# Replacements in a nanobody against an Alcaligenaceae protein

The target is a predicted transcriptional regulator from Alcaligenaceae, or possibly one domain of it.

Target sequence: MTKMVYSIGDLKELIGLSKWTVYDLIKKGEFPRPVQLSTNRVGWRDADVRRWLDERPQTTETLPS

Starting nanobody, numbered sequentially rather than by an antibody scheme: EVQLLESGGGLVQPGGSLRLSCAASGFHFDFFQMSWVRQAPGKGPEWVSGISATSGKTYYADSVKGRFTISRDNSKNTLYLQMNSLRAEDTAVYYCARNGYNIGGGGGLFDYRGQGTLVTVSS

Co-folded model of the target and the binder:
Amino acid sequence: MTKMVYSIGDLKELIGLSKWTVYDLIKKGEFPRPVQLSTNRVGWRDADVRRWLDERPQTTETLPS
Amino acid sequence: EVQLLESGGGLVQPGGSLRLSCAASGFHFDFFQMSWVRQAPGKGPEWVSGISATSGKTYYADSVKGRFTISRDNSKNTLYLQMNSLRAEDTAVYYCARNGYNIGGGGGLFDYRGQGTLVTVSS
């Protein structure tokens, strides 16, 4: 599913991040801050989410040989 | 349920080529970084190549740079690995792996992988 703005529920469905994890990462400066949609509602822009997904460090871990 | 199904493995002579495919289902494929990981007999897993979720950025282990090409088709939920100039040391089971996001915000560990497809490079 592709939207212009994602809710917190959308983030859980799409990439498996819980509300707690998302806000913990925001507190650490490691996830994009949401935009205000209304007085009590926030959302995340598609471009910000996709940039964050593409900026995840590439996993290159291998088990010690 | 997340499913990853590799295909395209087989027996090939040194210097030959193979193309691996990975069919993905049960998740939003275009939102995940994907990787190929291989495991040679008697050895631990070795990361081979990775590709970003949306930007098309690709990454390769030094041992395969210039010989292997990772690609994806998000409209078909499919990951590919083109393997050229194959060598005996490339013999391994090749796994398609999904990068997880739930570990500290970093690139994380692979949270799912397929059953693997065997590539044997032998004279």

Every structure and binding outcome here is a computed prediction, not a measurement.

## Gly106 to Ala and Phe110 to Ala

With Gly106 to Ala and Phe110 to Ala, both in CDR3, the binder is predicted to bind about as strongly as the starting design. Gly106 only grazes target Arg56 and Pro57, and Ala106 has no stable contact. Phe110 rests against target Thr59, which Ala110 merely brushes. The ring seems dispensable in this pairing, and the start remains the running best.

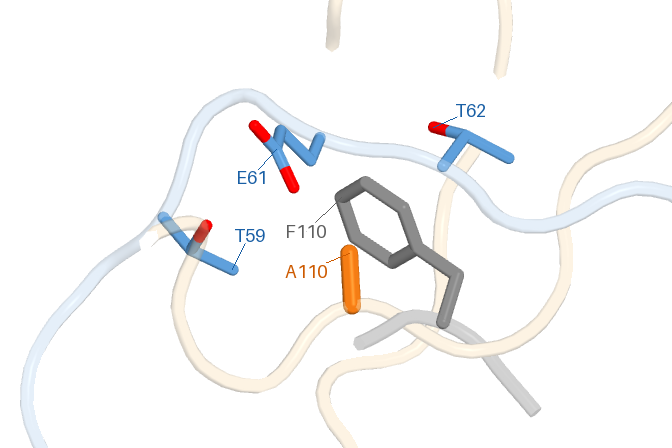
Phe110 to Ala near target Thr59, Glu61 and Thr62, with the old side chain gray, the new one orange and target residues blue. The close-ups each come from a single predicted structure, whose polar contacts are dashed; the description keeps to bonds found in a majority of the models.

## His28 to Pro

Engineered into the running best, His28 to Pro roughly preserves predicted binding. Either CDR1 residue lies against target Leu14, suggesting that this contact does not need histidine's polar groups. Some packing by binder Trp47, Thr54 and Tyr101 disappears, and the replacement is not kept.

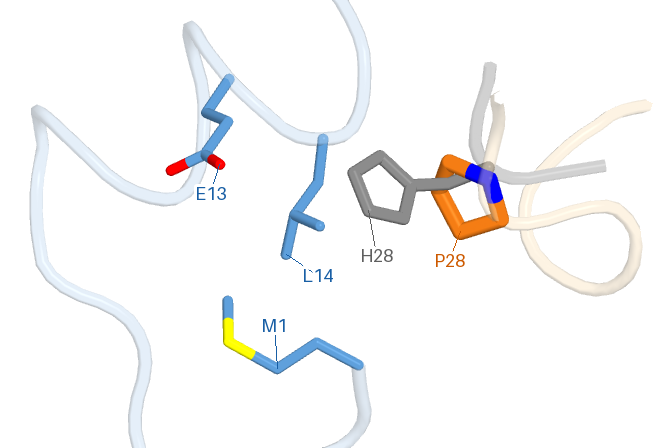
His28 to Pro beside target Met1, Glu13 and Leu14.

## Ser55 to Tyr and Leu109 to Tyr

Ser55 to Tyr together with Leu109 to Tyr gives a predicted improvement on the running best. In CDR2, Tyr55 retains serine's packing and backbone hydrogen bond with target Asp54. In CDR3, Leu109 hardly reaches target Glu61, whereas Tyr109 settles against target Leu63.

Binder Ser52 and Thr54 gain hydrogen bonds to target Asp54 and Arg50 respectively, although binder Ala53 loses its backbone bond to Asp54. This variant alone cannot divide the credit, and both tyrosines are carried forward.

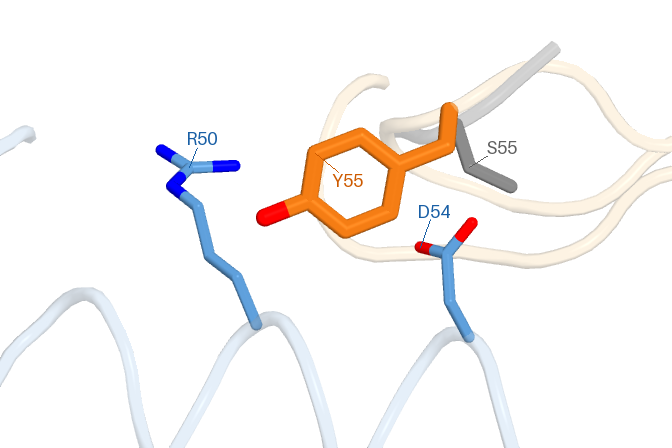
Ser55 to Tyr with target Arg50 and Asp54.

## Ala53 to Trp

Predicted binding after Ala53 to Trp is far worse than that of the running best. This CDR2 alanine sits just within reach of target Asp54. An indole may be too bulky there, but the variant cannot be placed reliably on the target, so no contacts confirm that. Ala53 stays.

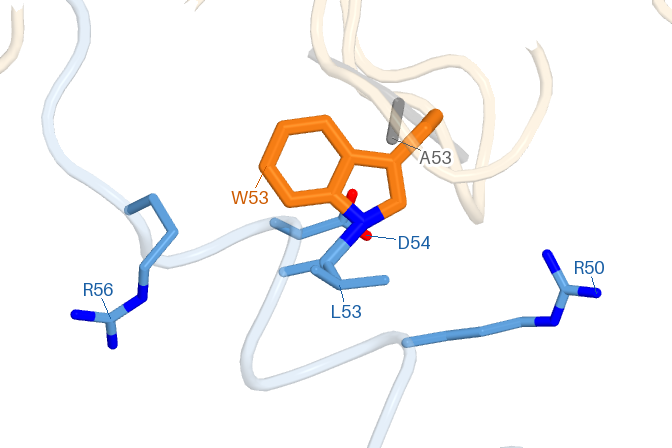
Ala53 to Trp near target Arg50, Leu53, Asp54 and Arg56.

## Ser52 to Arg

Changing Ser52 to Arg in CDR2 brings a decline in predicted binding. Serine hydrogen-bonds to target Asp54, while arginine bonds to the backbone of target Asp54 and Arg56, without the salt bridge you might expect. Binder Thr54 also loses side-chain hydrogen bonds to target Arg50 and Asp54, so the long side chain probably disturbs its neighbors. Ser52 is retained.

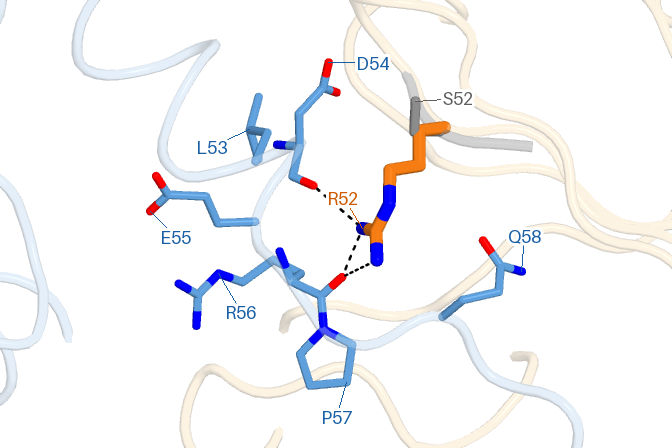
Ser52 to Arg alongside target residues Leu53 through Gln58.

## Tyr101 to Ile

The variant carrying Tyr101 to Ile is predicted to bind far more strongly than the running best. The CDR3 tyrosine contacts target Ile15, Leu53 and Arg56, whereas isoleucine sits against target Trp52 and Arg56.

Elsewhere, binder Asp30 gains a backbone hydrogen bond to target Arg50, binder Trp47 bonds to the backbone of target Thr59, and binder Asn102 meets target Pro57. Binder Phe32 eases off target Ile15. A compact hydrophobic side chain plausibly lets the whole binding face seat better. This becomes the running best.

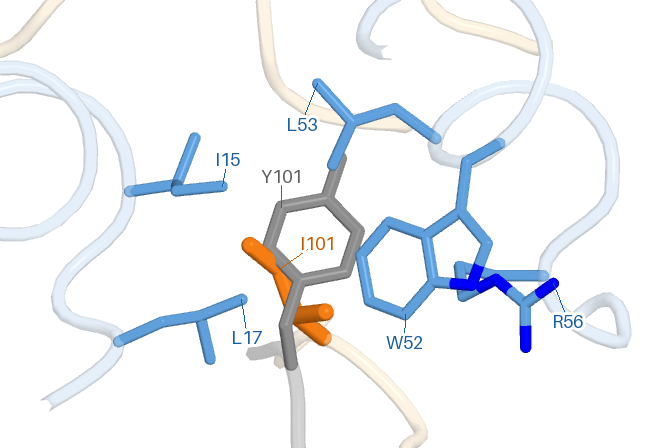
Tyr101 to Ile among target Ile15, Trp52, Leu53 and Arg56.

## Gln33 to Val

Built into the running best, Gln33 to Val greatly loosens modeled binding. This CDR1 glutamine hydrogen-bonds to the backbone of target Leu53 and Arg56. Valine touches target Gln58 instead, but lacks an amide and likely leaves those backbone groups unsatisfied. The variant is dropped.

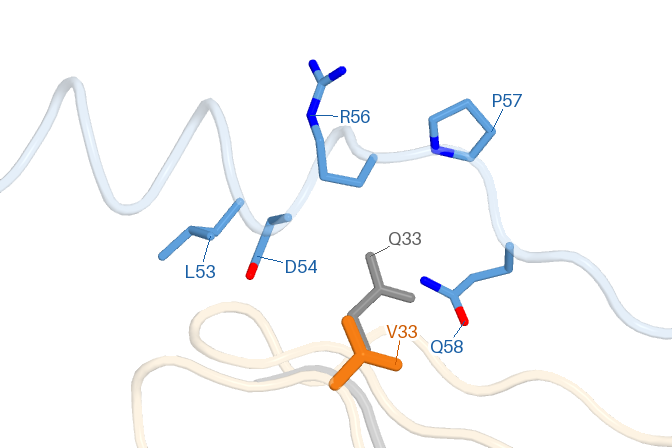
Gln33 to Val near target Leu53, Arg56 and Gln58.

## Thr54 to Val

Thr54 to Val marks a large predicted regression from the running best. Valine has nearly the same shape, and it keeps both the packing against target Arg50 and the backbone bond to target Asp54. It lacks the hydroxyl that bonds to Arg50, and binder Asp30 loses its backbone bond to that arginine too. The hydroxyl appears important, and Thr54 stays in CDR2.

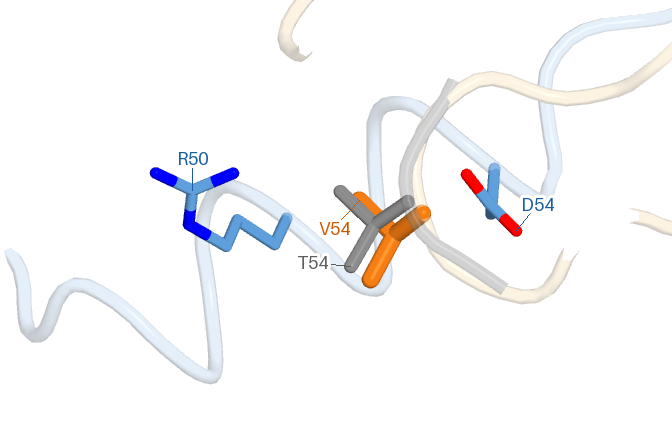
Thr54 to Val beside target Arg50 and Asp54.

## Tyr55 to Ser

Computed binding after Tyr55 to Ser is far worse than that of the running best. Serine keeps the backbone bond to target Asp54 and adds a side-chain one, but the packing there goes, as do binder Ser52's contacts with Asp54. This reversal isolates Tyr55 and shows that it matters in the current background, perhaps by supporting the arrangement of CDR2. The tyrosine is kept.

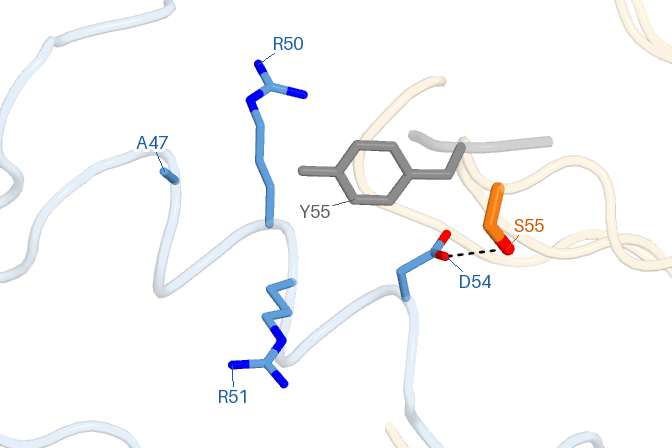
Tyr55 to Ser with target Ala47, Arg50, Arg51 and Asp54.

## Tyr55 to Asn

The replacement here is Tyr55 to Asn, and the predicted outcome is a steep decline. Asparagine makes the same kinds of contact with target Asp54 as tyrosine, so direct contacts do not explain the drop. As with serine, however, binder Ser52 lets go of Asp54, which fits an indirect role for the ring. Tyr55 again stays.

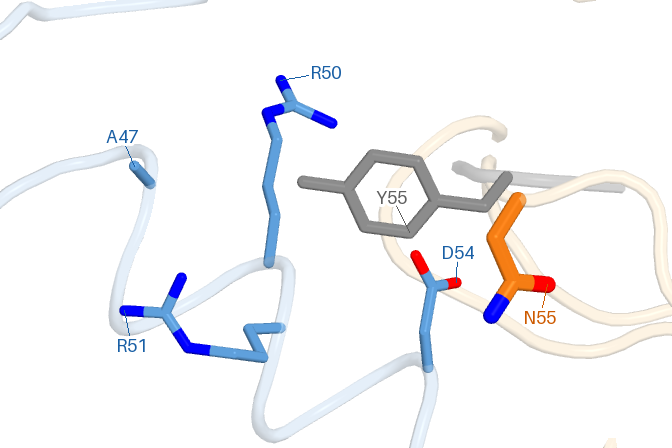
Tyr55 to Asn with target Ala47, Arg50, Arg51 and Asp54.

## Gln33 to Ala

With Gln33 to Ala, the binder is expected to bind more weakly than the running best. Alanine gives up the bonds to the backbone of target Leu53 and Arg56 and makes no lasting contact. Both nonpolar replacements thus point to the amide, and valine's greater penalty may reflect awkward branching. Gln33 is retained.

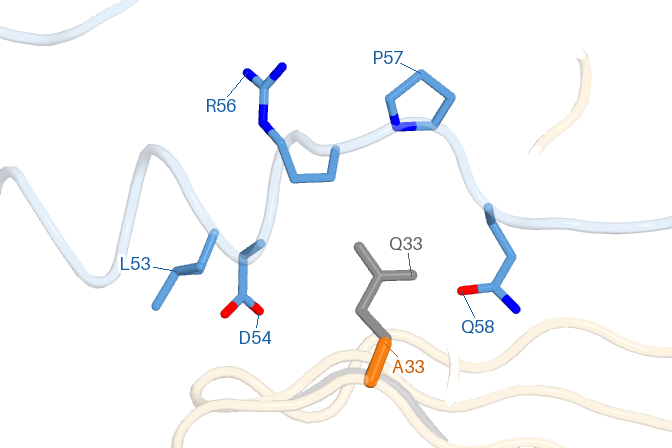
Gln33 to Ala near target Leu53, Arg56 and Gln58.

## Phe110 to Gln

Introduced into the running best, Phe110 to Gln tightens predicted binding. The ring by now lies along target Thr59, Glu61 and Thr62, and glutamine trades that for a hydrogen bond to the Thr59 backbone.

Binder Asn102 gains hydrogen bonds to target Thr59 and the Pro57 backbone, while binder Tyr109 loses its backbone bond to Thr59. An amide seems to suit this polar target loop better than a ring, offering a bond that the earlier alanine side chain cannot. The variant becomes the running best.

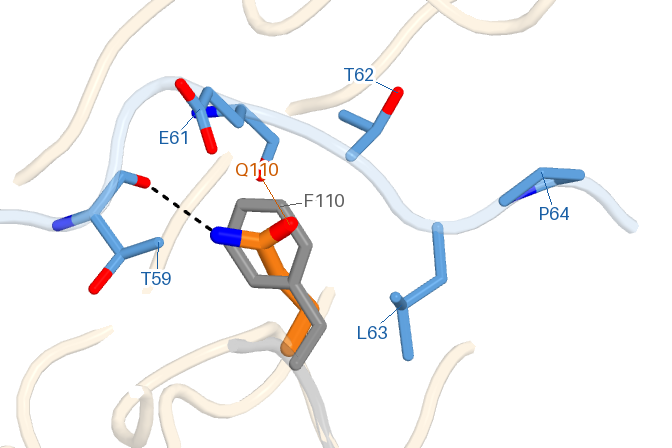
Phe110 to Gln along target Thr59, Glu61, Thr62 and Leu63.

## Ala53 to Leu

Ala53 to Leu is a predicted step back from the running best. Leucine keeps the backbone bond that alanine now makes to target Asp54 and adds packing against target Arg50, Leu53 and Asp54. Yet binder Ser52 loses its packing with Asp54, and binder Thr54 its hydrogen bond to Arg50. Crowding would account for both this and the tryptophan result. Ala53 remains.

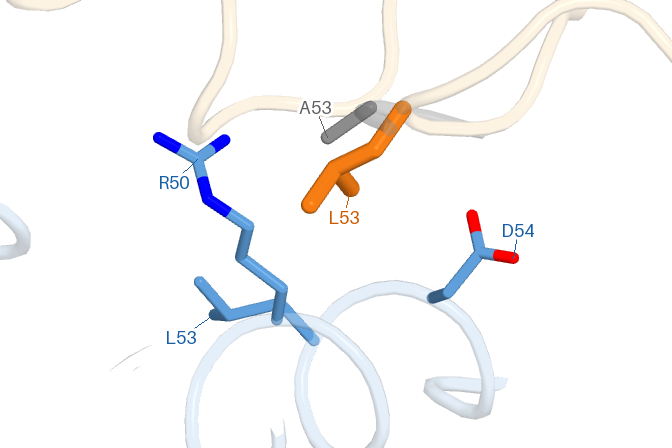
Ala53 to Leu beside target Arg50, Leu53 and Asp54.

## Phe32 to Val

Modeled binding after Phe32 to Val falls far below that of the running best. The CDR1 ring only skims target Leu14 and Ile15, and valine has no persistent contact, a difference that hardly explains the drop. Binder Trp47 and Gly108 lose contacts with target Gln58 and Thr59 respectively, so the ring may brace the binder's own loops. Phe32 is kept.

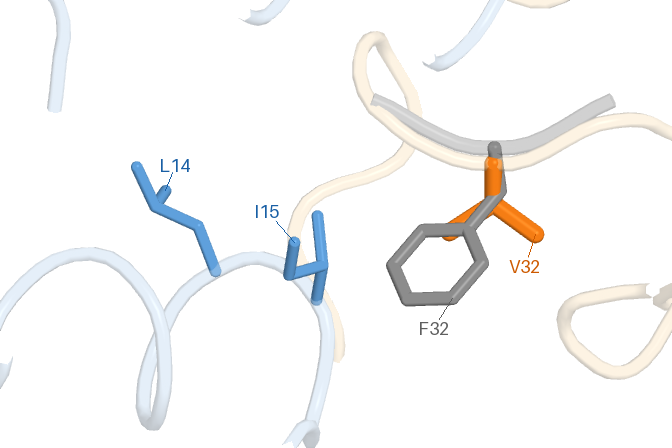
Phe32 to Val near target Leu14 and Ile15.

## Asp30 to Leu and Asn102 to Leu

Asp30 to Leu in CDR1 is combined with Asn102 to Leu in CDR3, and predicted binding declines sharply. Leu30 touches target Thr2 and Arg50 but forfeits the salt bridge and backbone bond to Arg50. Leu102 loses asparagine's bonds to target Pro57 and Thr59 and finds no stable partner. Either polar loss could be responsible, and neither replacement is carried forward.

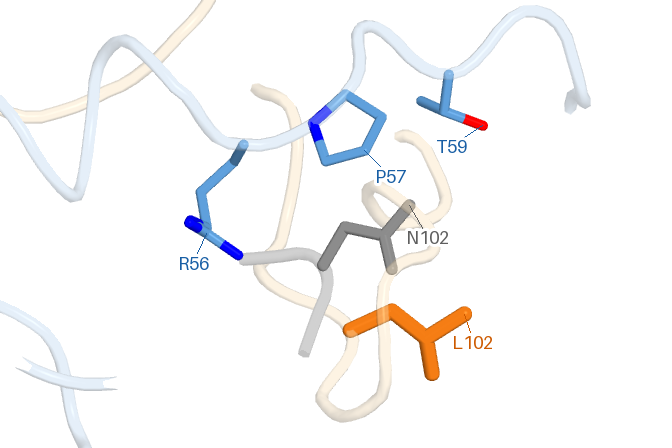
Asn102 to Leu near target Arg56, Pro57 and Thr59.

## Ser52 to Asn

The Ser52 to Asn variant is predicted to bind about as strongly as the running best. Asparagine still lies against target Asp54, with the hydrogen bond moving to that residue's backbone. Binder Asn102 loses its bond to target Thr59 at no evident net cost. A modest polar side chain seems sufficient, and the running best keeps serine.

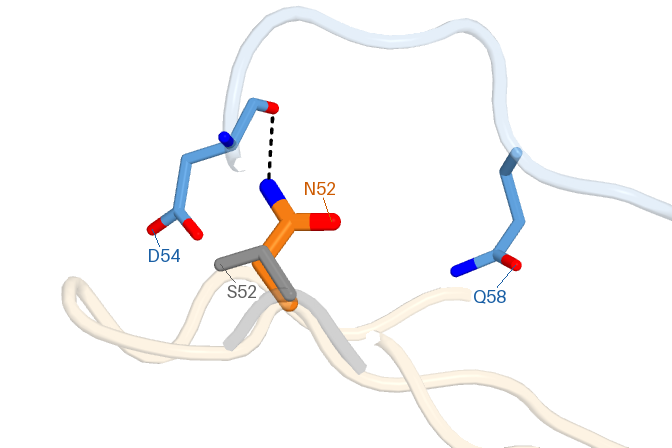
Ser52 to Asn with target Asp54 and Gln58.

## Ser52 to Arg, with Ile101 and Gln110 present

Placed in the current running best, Ser52 to Arg greatly weakens predicted binding. Arginine again swaps serine's bond to target Asp54 for bonds to the backbone of Asp54 and Arg56. Binder Thr54 now loses both its hydrogen bond and its packing with target Arg50. Asparagine spares those contacts, which suggests that arginine's size or charge is the problem. Ser52 stays.

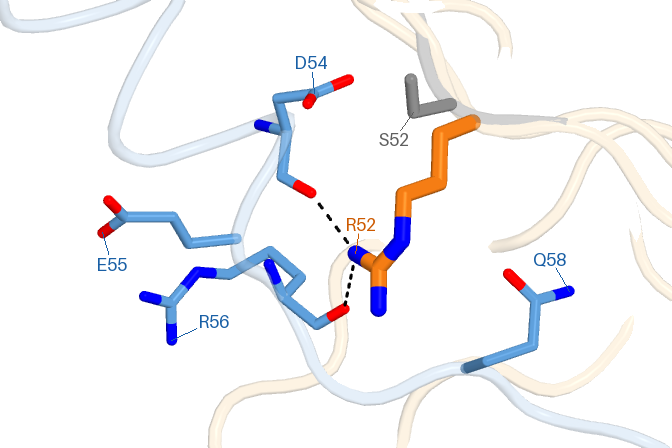
Ser52 to Arg near target Asp54, Glu55, Arg56 and Gln58.

## The overall best design

The best design carries Ser55 to Tyr, Tyr101 to Ile, Leu109 to Tyr and Phe110 to Gln. It is predicted to bind far better than the start, with a confidently modeled interface.

Final sequence: EVQLLESGGGLVQPGGSLRLSCAASGFHFDFFQMSWVRQAPGKGPEWVSGISATYGKTYYADSVKGRFTISRDNSKNTLYLQMNSLRAEDTAVYYCARNGINIGGGGGYQDYRGQGTLVTVSS

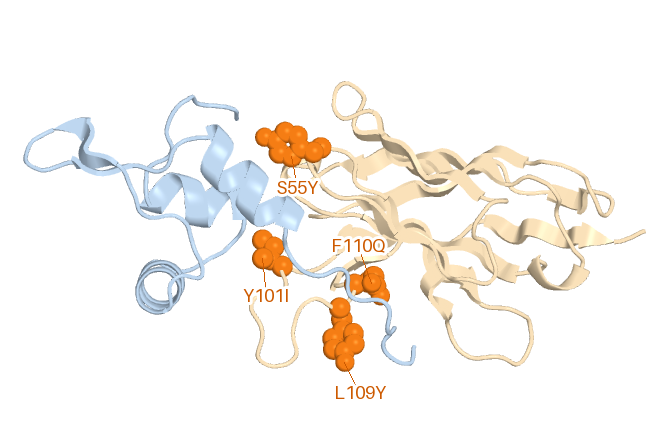
The whole final complex, with the target pale blue, the binder pale orange and side chains that differ from the start as orange spheres.

## What this target wants from a binder

Around target Arg50 and Asp54, the predictions favor a closely fitted polar network in CDR2: serine or asparagine at binder position 52, a small residue at 53, threonine's hydroxyl at 54 and tyrosine at 55. Binder Asp30 adds a salt bridge, though it is never changed alone. Binder Gln33 supplies the favored amide for the target backbone at Leu53 and Arg56.

On the target's hydrophobic surface, the models favor isoleucine over tyrosine at binder position 101, which joins binder Ile103 against target Trp52. Binder Phe31, never varied, covers target Tyr6, Leu14, Ile15 and Leu53, and its neighbor Phe32 is preferred despite little direct contact.

Along the target loop from Pro57 to Leu63, the predictions favor a hydrogen-bonding glutamine at binder position 110. Binder Asn102 and Tyr109 also bond to this loop, though their separate contributions are untested.

The predictions argue against arginine at binder position 52, bulk at 53, smaller side chains at 32 or 55, and nonpolar replacements at 33 or 54. A new contact tends not to pay when it displaces the hydrogen bonds around it.